# Nanobody design against a Saprospirales HIT family protein

Target, a HIT family protein from Saprospirales: MASIFTRIINRDLPGYIVAENDQFIAFLDVRPMVEGHTLCVPKREVDYYYDLSDEELTGLTLFTKRVAAGLQRAVECKRVANGVLGLEVPHVHVHLVPVSSEGDFRFGKTVSVSEDRMEELRDRIAAAITLD

Starting nanobody (VHH): QVQLQESGGGLVQAGGSLRLSCTTSGLTSSFRQLSWFRQAPGEEREFVGAINLRTGRLDYADSVKGRFTISRDNAKNTFYLQMNSLKTEDTAVYYCAAAELLGGGSYSGRMYWGQGTQVTVSS

The two are predicted to dock like this:
Amino acid sequence: MASIFTRIINRDLPGYIVAENDQFIAFLDVRPMVEGHTLCVPKREVDYYYDLSDEELTGLTLFTKRVAAGLQRAVECKRVANGVLGLEVPHVHVHLVPVSSEGDFRFGKTVSVSEDRMEELRDRIAAAITLD
Amino acid sequence: QVQLQESGGGLVQAGGSLRLSCTTSGLTSSFRQLSWFRQAPGEEREFVGAINLRTGRLDYADSVKGRFTISRDNAKNTFYLQMNSLKTEDTAVYYCAAAELLGGGSYSGRMYWGQGTQVTVSS
């Protein structure tokens, strides 16, 4: 059965997509730790981060760097934190979290963000991302 | 209850135009997206374009940008795909789809599909 992220990739479900290339996609987390919390995801459905091929791992890392740069430009924060856990959804995803304190990056912590604000964030973040 | 019915398919020469319609009924406020997909024989289903029902935002596949346009007529509960500058590779069955979000803003949802309408582009 396809993961929820695969359904977003295939457009079977709507997502707040901010960047995409042939192998990778980035979209906002709808249960965000803070505003702008973004997931970078390989289009191939792989459960465990360390089961990615060397090419995929390299490519995902570079894709994540480009998304993080755009995120830093678009969202007020001291930096963009990075993390991989992967226990909730069995599809590799790298968390990018715009943080100003350590308390901003805590798995399980969420903030409420309206649909209108999510659309605004999506637009602003997507406009700030440059992929090669 | 939720029903989607496509119409307007047919045979058209390359370079020509065709407008597909999707009549909708039973869409509640939990629905967030109407979309067009297409499937050529032996191929996987391909996203064509979508409209966000809350914001009106339009999204298109790169292969159709600049040639296809999505619009709605809310009075007729009808969702359109205007296809211009058609190419033989646009030949496919075209499906209208609606996405319902479950669980209040989560990525949990359900897709509803029409029966499809055939578009054939001849050279």
């Amino acid at each position: 059965m396809a993961s929820i992220f695969t359904r977003i990739i295939n457009r079977d479900l709507p997502g707040y997509i901010v960047a995409e290339n042939d192998q990778f996609i980035a979209f906002l987390d709808v249960r965000p730790m803070v505003e702008g919390h973004t997931l970078c995801v390989p289009k191939r459905e792989v459960d465990y981060y360390y089961d990615l091929s060397d090419e995929e791992l390299t490519g995902l890392t570079l894709f994540t760097k480009r998304v993080a740069a755009g995120l830093q430009r678009a969202v007020e924060c001291k930096r963009v934190a990075n993390g991989v856990l992967g226990l909730e959804v069995p599809h590799v995803h790298v968390h990018l979290v715009p943080v100003s304190s350590e308390g901003d990056f805590r798995f399980g912590k969420t903030v409420s963000v309206s649909e209108d604000r999510m659309e605004e964030l999506r637009d602003r973040i997507a406009a700030a991302i440059t992929l090669d | 209850q939720v029903q989607l019915q496509e119409s307007g398919g047919g045979l058209v020469q390359a370079g020509g135009s065709l407008r597909l319609s999707c009549t909708t009924s039973g869409l509640t406020s939990s629905f967030r997206q109407l979309s067009w997909f297409r499937q050529a024989p032996g191929e996987e289903r391909e996203f064509v374009g979508a409209i966000n029902l809350r914001t009106g935002r339009l999204d298109y596949a790169d292969s159709v940008k600049g040639r296809f346009t999505i619009s709605r007529d809310n009075a007729k509960n009808t969702f359109y795909l205007q296809m211009n500058s058609l190419k033989t590779e646009d030949t496919a069955v075209y499906y209208c789809a609606a996405a319902e979000l479950l669980g209040g803003g989560s990525y949990s949802g359900r897709m509803y599909w029409g029966q499809g309408t055939q578009v054939t582009v001849s050279s």

The site has an acidic side, a helix bearing target Glu115, Asp116, Glu119 and Asp123 along with Arg122. The rest mixes the nonpolar Ile4, Ile8, Leu13, Pro14 and Val30 with charged residues such as Arg7, Arg11, Asp12, Arg31 and Glu88. At the start, the binder's CDR1 and CDR2 face the acidic helix, CDR3 covers much of the nonpolar patch, and the framework meets target Arg11 and Asp12.

Numbering runs sequentially along each chain and follows no antibody scheme. Each round is compared with the baseline, the best design up to that point. All structures are computational predictions, and all outcomes are calculated from their interfaces rather than measured.

Round 1. R54S and G109Q go in together. Binder Arg54, in CDR2, forms salt bridges with target Glu115 and Asp116, while the backbone of Gly109, in CDR3, hydrogen-bonds to target Arg7. The variant is predicted to bind worse. It cannot be placed reliably on the target. Removing a positive charge from beside the acidic helix is a plausible cost, but either change could be responsible.

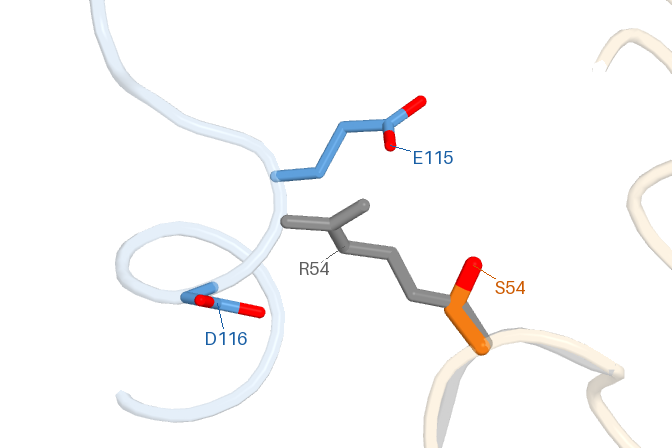
R54S near target Glu115 and Asp116, with the variant laid onto the earlier pose, the old side chain in gray, the new one in orange and target residues in blue. The close-ups each come from a single predicted structure, whose polar contacts are dashed; the discussion ignores those that don't recur across predictions.

Round 2. G109A adds only a methyl group to the binder glycine whose backbone bonds to target Arg7. Predicted binding is worse, and the pose is uncertain. Alanine has the same backbone groups, so the loop may depend on glycine's small size or unusual backbone angles.

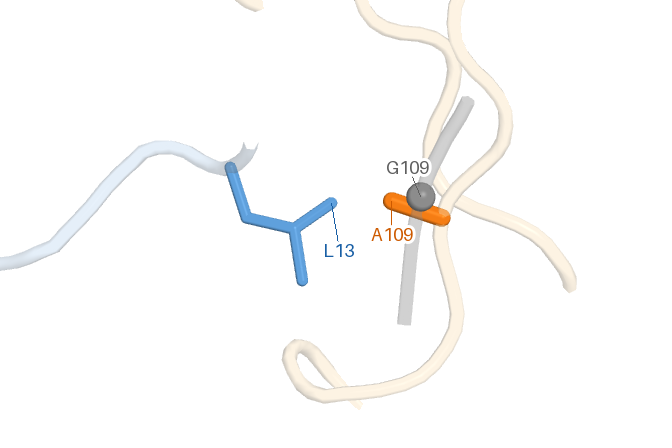
G109A beside target Leu13.

Round 3. T55Y puts an aromatic ring in CDR2, where binder Thr55 rests against target Glu119. The design is predicted to bind about as well as the baseline, and threonine stays. The tyrosine keeps the Glu119 contact and lies against target Asp116, hydrogen-bonding to its side chain and backbone. These bonds may do little more than replace bonds to water.

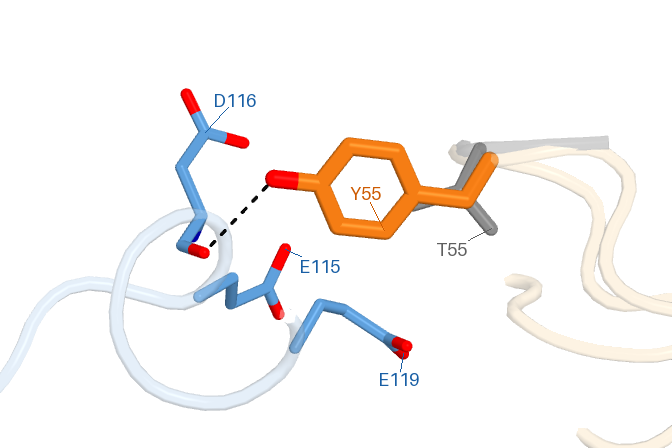
T55Y with target Glu115, Asp116 and Glu119.

Round 4. R57V is paired with G109P. Binder Arg57, in CDR2, makes a salt bridge with target Asp123 while lying against the like-charged Arg122, and binder Gly109 bonds to target Arg7. This pair is predicted to bind worse, with no dependable pose. Proline's rigid backbone would fit poorly where glycine seems preferred, though the loss of the salt bridge could also matter.

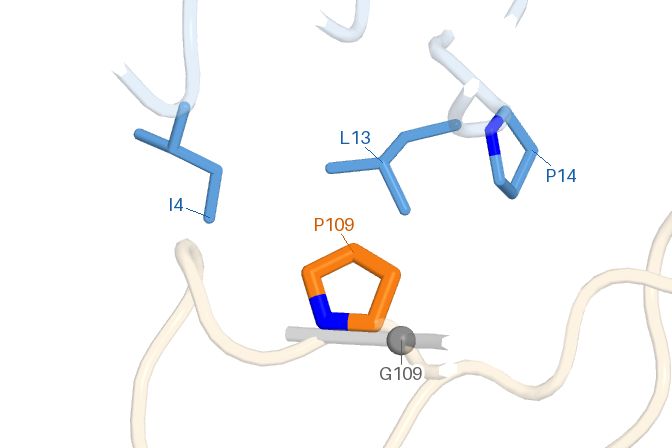
G109P with target Ile4, Leu13 and Pro14.

Round 5. T55Y returns with the CDR3 changes G105M, S106M and S108L. Binder Thr55 contacts target Glu119, Gly105 and Ser106 graze target Val30, and Ser108 has no lasting partner. The combination is predicted to bind worse, and its placement is unresolved. Since T55Y alone is neutral, the extra bulk in CDR3 is the likelier cause.

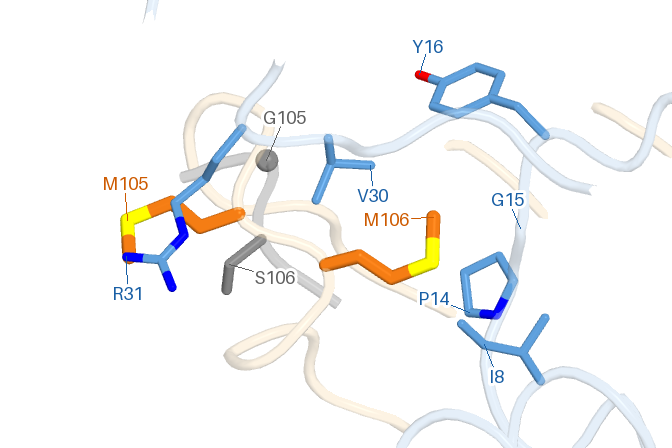
S106M and G105M among target Ile8, Pro14, Gly15, Tyr16, Val30 and Arg31.

Round 6. G103N and S108E alter two CDR3 residues, neither in steady contact with the target. The result is predicted to bind better and becomes the baseline. Binder Asn103 still has no partner and Glu108 only brushes target Leu13, while framework Phe37 leaves target Arg11 and Arg45 loses its salt bridge to target Asp12. These contacts do not explain the gain, which cannot be assigned to either change alone.

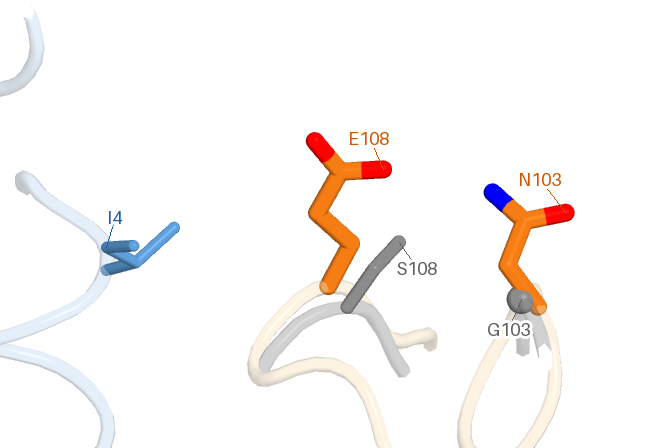
S108E and G103N with target Ile4.

Round 7. Y107R replaces the CDR3 tyrosine that nestles among target Ile8, Gly15, Phe27 and Val30 and hydrogen-bonds to the backbone of target Tyr16 and Leu28. The arginine variant is predicted to bind worse. Its new side chain touches target Ile4 and forms a salt bridge with Asp29, which apparently does not make up for leaving the nonpolar patch less well covered.

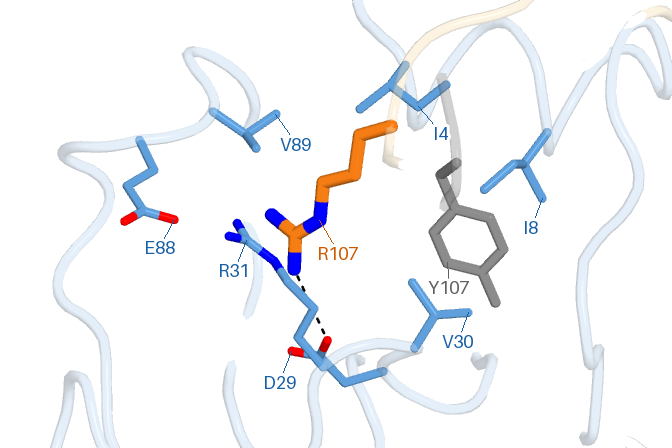
Y107R with target Ile4, Ile8, Asp29, Val30, Arg31 and Glu88.

Round 8. L101P changes the CDR3 leucine that leans on target Pro14. The prediction is for worse binding. Proline touches the same residue, so the contacts offer no clear reason; its restricted backbone may sit poorly in this version of the loop.

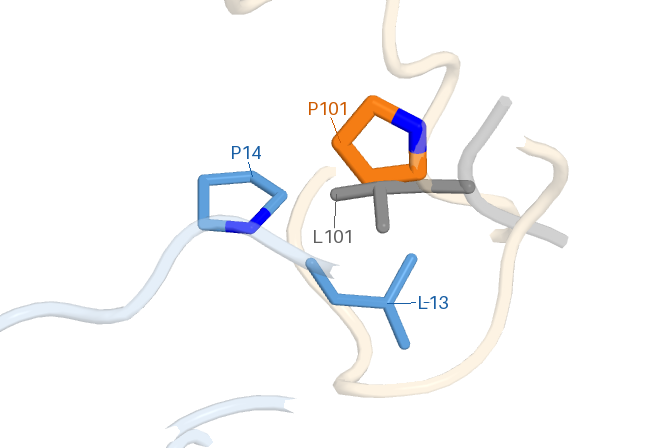
L101P beside target Leu13 and Pro14.

Round 9. Q33N shortens a CDR1 side chain that, in the baseline, contacts target Pro14 and hydrogen-bonds to the backbone of target Arg11. The shorter amide is predicted to bind worse. It keeps the Pro14 contact but loses the hydrogen bond, probably for lack of reach. Binder Tyr107 also leaves target Phe27, while binder Phe37 and Ala99 regain contact with target Arg11 and Pro14, respectively.

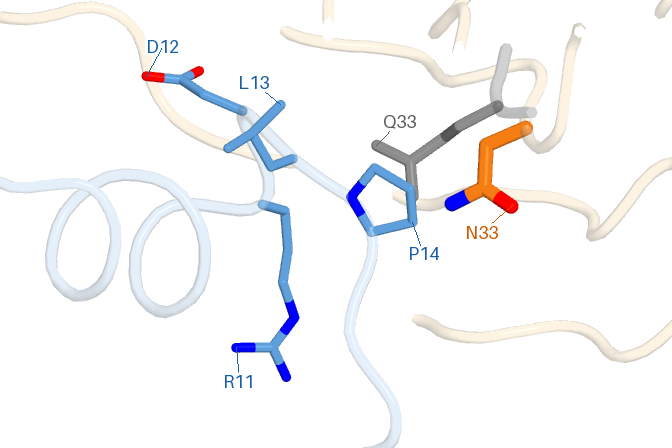
Q33N with target Arg11, Asp12, Leu13 and Pro14.

Round 10. L101P and Y107R are combined, replacing the binder leucine on target Pro14 and the tyrosine among target Ile8, Phe27 and Val30. Together they are predicted to bind far worse. No trustworthy pose emerges, but the result is consistent with their separate costs accumulating.

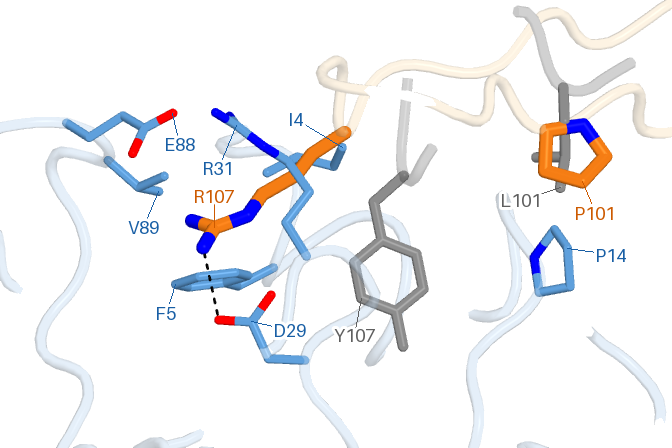
Y107R and L101P with target Ile4, Phe5, Pro14, Asp29, Arg31 and Glu88.

Round 11. CDR3 receives N103V, E108S, R110Y and M111T. Binder Asn103 has no steady partner, Glu108 and Arg110 skim target Leu13, and Met111 lies against target Asp12. Binding is predicted to be far worse, and the binder has no reliable position. The set undoes or replaces both changes from round 6, which may account for some of the loss.

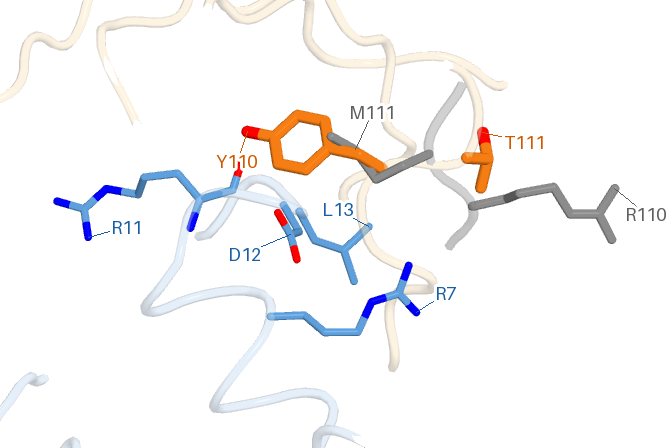
M111T and R110Y, with the variant laid onto the earlier pose, near target Arg7, Arg11, Asp12 and Leu13.

Round 12. R110E reverses the charge of a CDR3 residue in light contact with target Leu13. Predicted binding is essentially unchanged, so arginine stays. The glutamate makes only glancing contact with target Arg7 and Leu13, suggesting a peripheral position where the sign of the charge matters little.

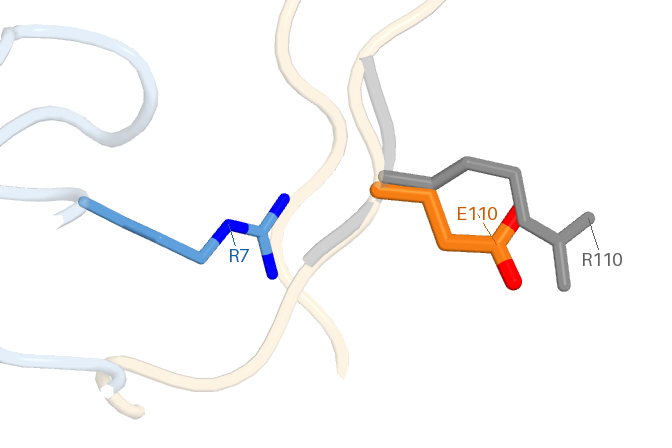
R110E near target Arg7.

Round 13. Y107L puts an aliphatic side chain in place of the binder tyrosine that covers target Ile8, Gly15, Phe27 and Val30 and bonds to the nearby backbone. With leucine, the design is predicted to bind worse. The side chain meets target Ile4 and Arg31 instead, and binder Phe37 returns to target Arg11. Hydrophobicity alone seems insufficient here, as leucine lacks tyrosine's reach and hydroxyl.

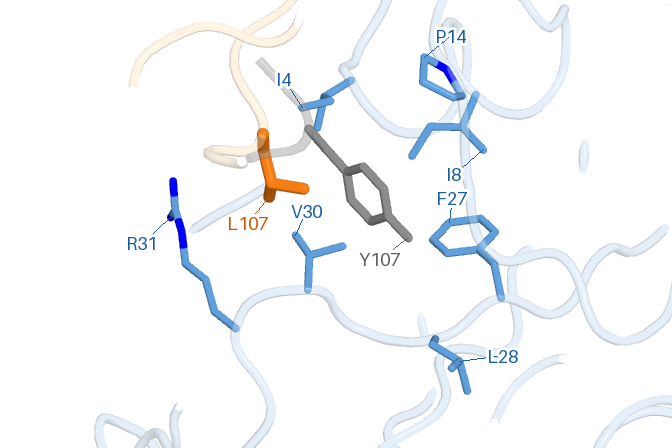
Y107L among target Ile4, Ile8, Phe27, Leu28, Val30 and Arg31.

Round 14. M111A trims the CDR3 methionine lying against target Asp12. This design is predicted to bind better and is carried forward as the baseline. Alanine only grazes target Arg7, Asp12 and Leu13, but binder Ala99 now meets Leu13. Binder Tyr107 gains target Ile4 and Phe5 while giving up Gly15 and the bond to Tyr16. Less bulk may let the loop settle more closely onto the nonpolar surface.

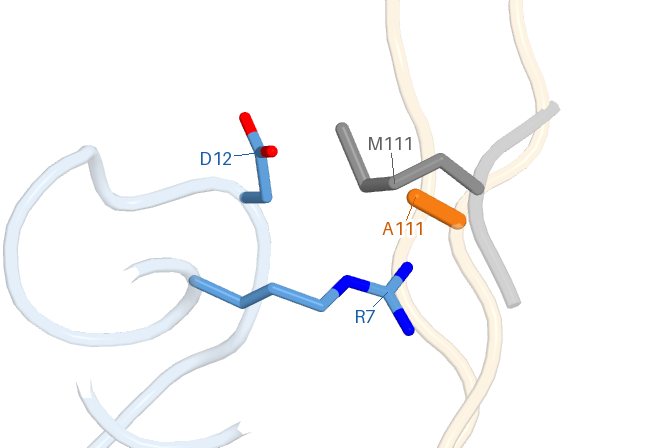
M111A with target Arg7 and Asp12.

Round 15. N103F places a phenyl ring at a CDR3 position with no lasting target contact. The variant is predicted to bind worse. Phenylalanine just reaches target Val30, so it probably buries too little of its nonpolar surface to be worth having.

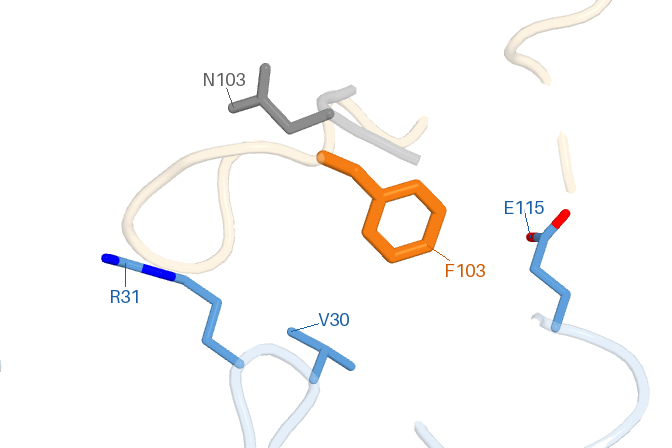
N103F with target Val30, Arg31 and Glu115.

Round 16. T55H, L101F, N103Q and E108V are made at once. Binder Thr55 touches target Glu119 and Leu101 touches target Pro14, whereas Asn103 and Glu108 have no steady partners in this baseline. Far worse binding is predicted. The pose is too uncertain to read, and the loss cannot be traced to any one change.

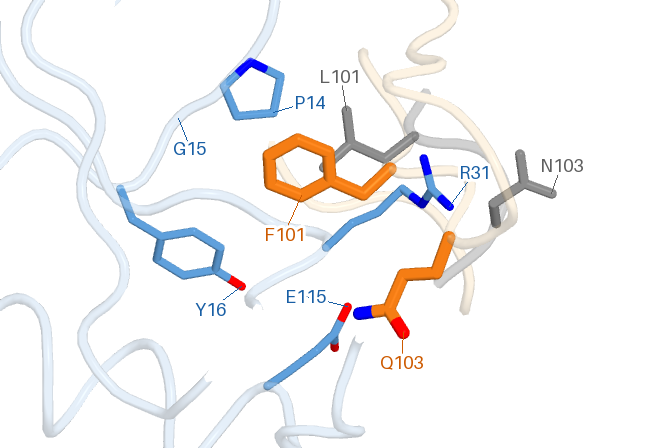
L101F and N103Q with target Pro14, Gly15, Tyr16, Arg31 and Glu115.

Round 17. E108S restores the starting serine in place of a CDR3 glutamate that holds no steady target contact. The reversion is predicted to bind far worse. The pose shifts, leaving the serine in faint contact with target Glu20 and Leu131. Binder Tyr107 loses target Phe5, and Gly109 loses its bond to target Arg7. Glutamate may act indirectly, through loop shape or longer-range attraction to the target's arginines.

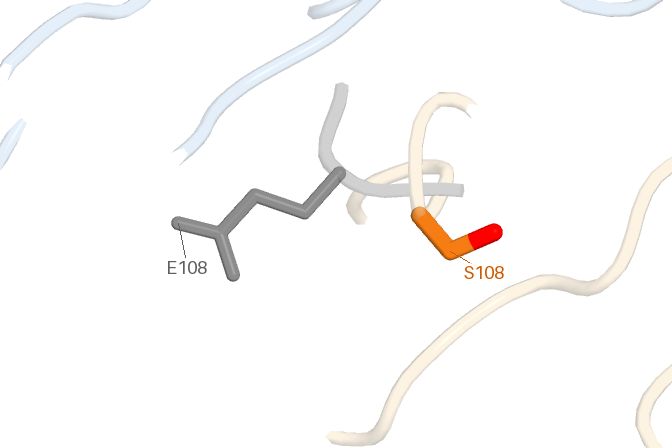
E108S, with the old binder laid onto the new pose and no target residue close enough to draw.

Round 18. CDR3 takes L101P, L102I, G104S and Y107R. Binder Leu101 rests on target Pro14, and Leu102 and Gly104 have no steady partners. Binder Tyr107 covers target Ile4, Phe5, Ile8, Phe27 and Val30 and bonds to the Leu28 backbone. The set is predicted to bind better and becomes the baseline. Binder Ile102 now covers target Ile4, Ile8 and Val30, while Arg107 forms a salt bridge with target Glu88 despite lying against the like-charged Arg31. Binder Pro101 stays on target Pro14, and Ser104 has no partner. Binder Glu108 gains target Ile4 and Trp113 gains target Asp12, but the bond from Gly109 to target Arg7 is lost. Because L101P with Y107R fares so poorly in round 10, context evidently matters. Ile102 plausibly takes over the tyrosine's nonpolar role, although G104S and the earlier M111A may contribute.

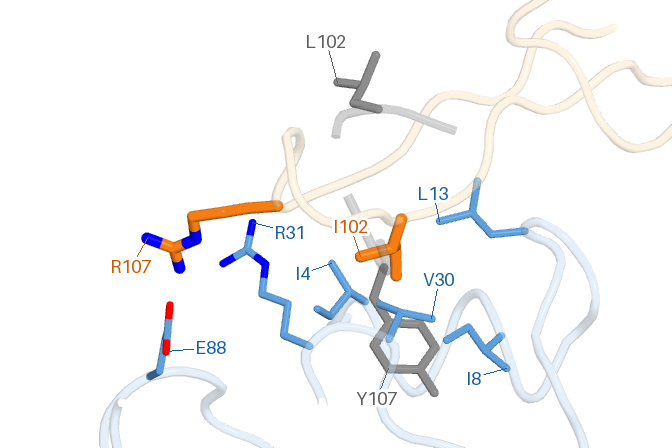
Y107R and L102I, with the old binder laid onto the new pose, among target Ile4, Ile8, Leu13, Val30, Arg31 and Glu88.

The best design overall comes from round 18 and carries L101P, L102I, G103N, G104S, Y107R, S108E and M111A. It is predicted to bind far better than the start, with a confidently modelled interface.

Final nanobody: QVQLQESGGGLVQAGGSLRLSCTTSGLTSSFRQLSWFRQAPGEEREFVGAINLRTGRLDYADSVKGRFTISRDNAKNTFYLQMNSLKTEDTAVYYCAAAEPINSGSREGRAYWGQGTQVTVSS

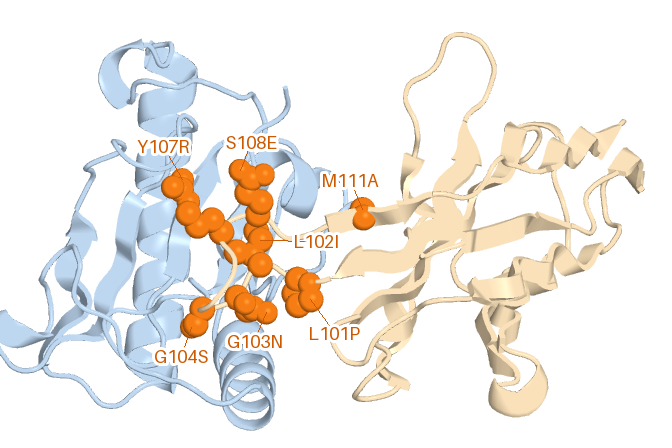
The whole final complex, with the target in pale blue, the binder in pale orange and side chains that differ from the start as orange spheres.

The predictions favor a binder that covers target Ile4, Ile8 and Val30 with a hydrophobic CDR3 side chain, either Tyr107 or, in the final loop, Ile102. Arginine at 107, paired with target Glu88, and proline at 101, on target Pro14, appear in an improved design only alongside Ile102, Ser104 and Ala111. Single changes support glutamate at 108, glycine at 109, a small residue at 111 and glutamine at 33, which is long enough to reach the backbone of target Arg11.

On the acidic helix, the best model keeps binder Arg32, Arg54 and Arg57 in salt bridges, while framework Phe37 and Phe47 lie against target Arg11, though none of these is tested alone. The predictions argue against phenylalanine at 103, added nonpolar bulk across 105, 106 and 108, and removing Tyr107 with nothing to cover its patch. They also caution against treating a residue as dispensable just because it has little contact with the target.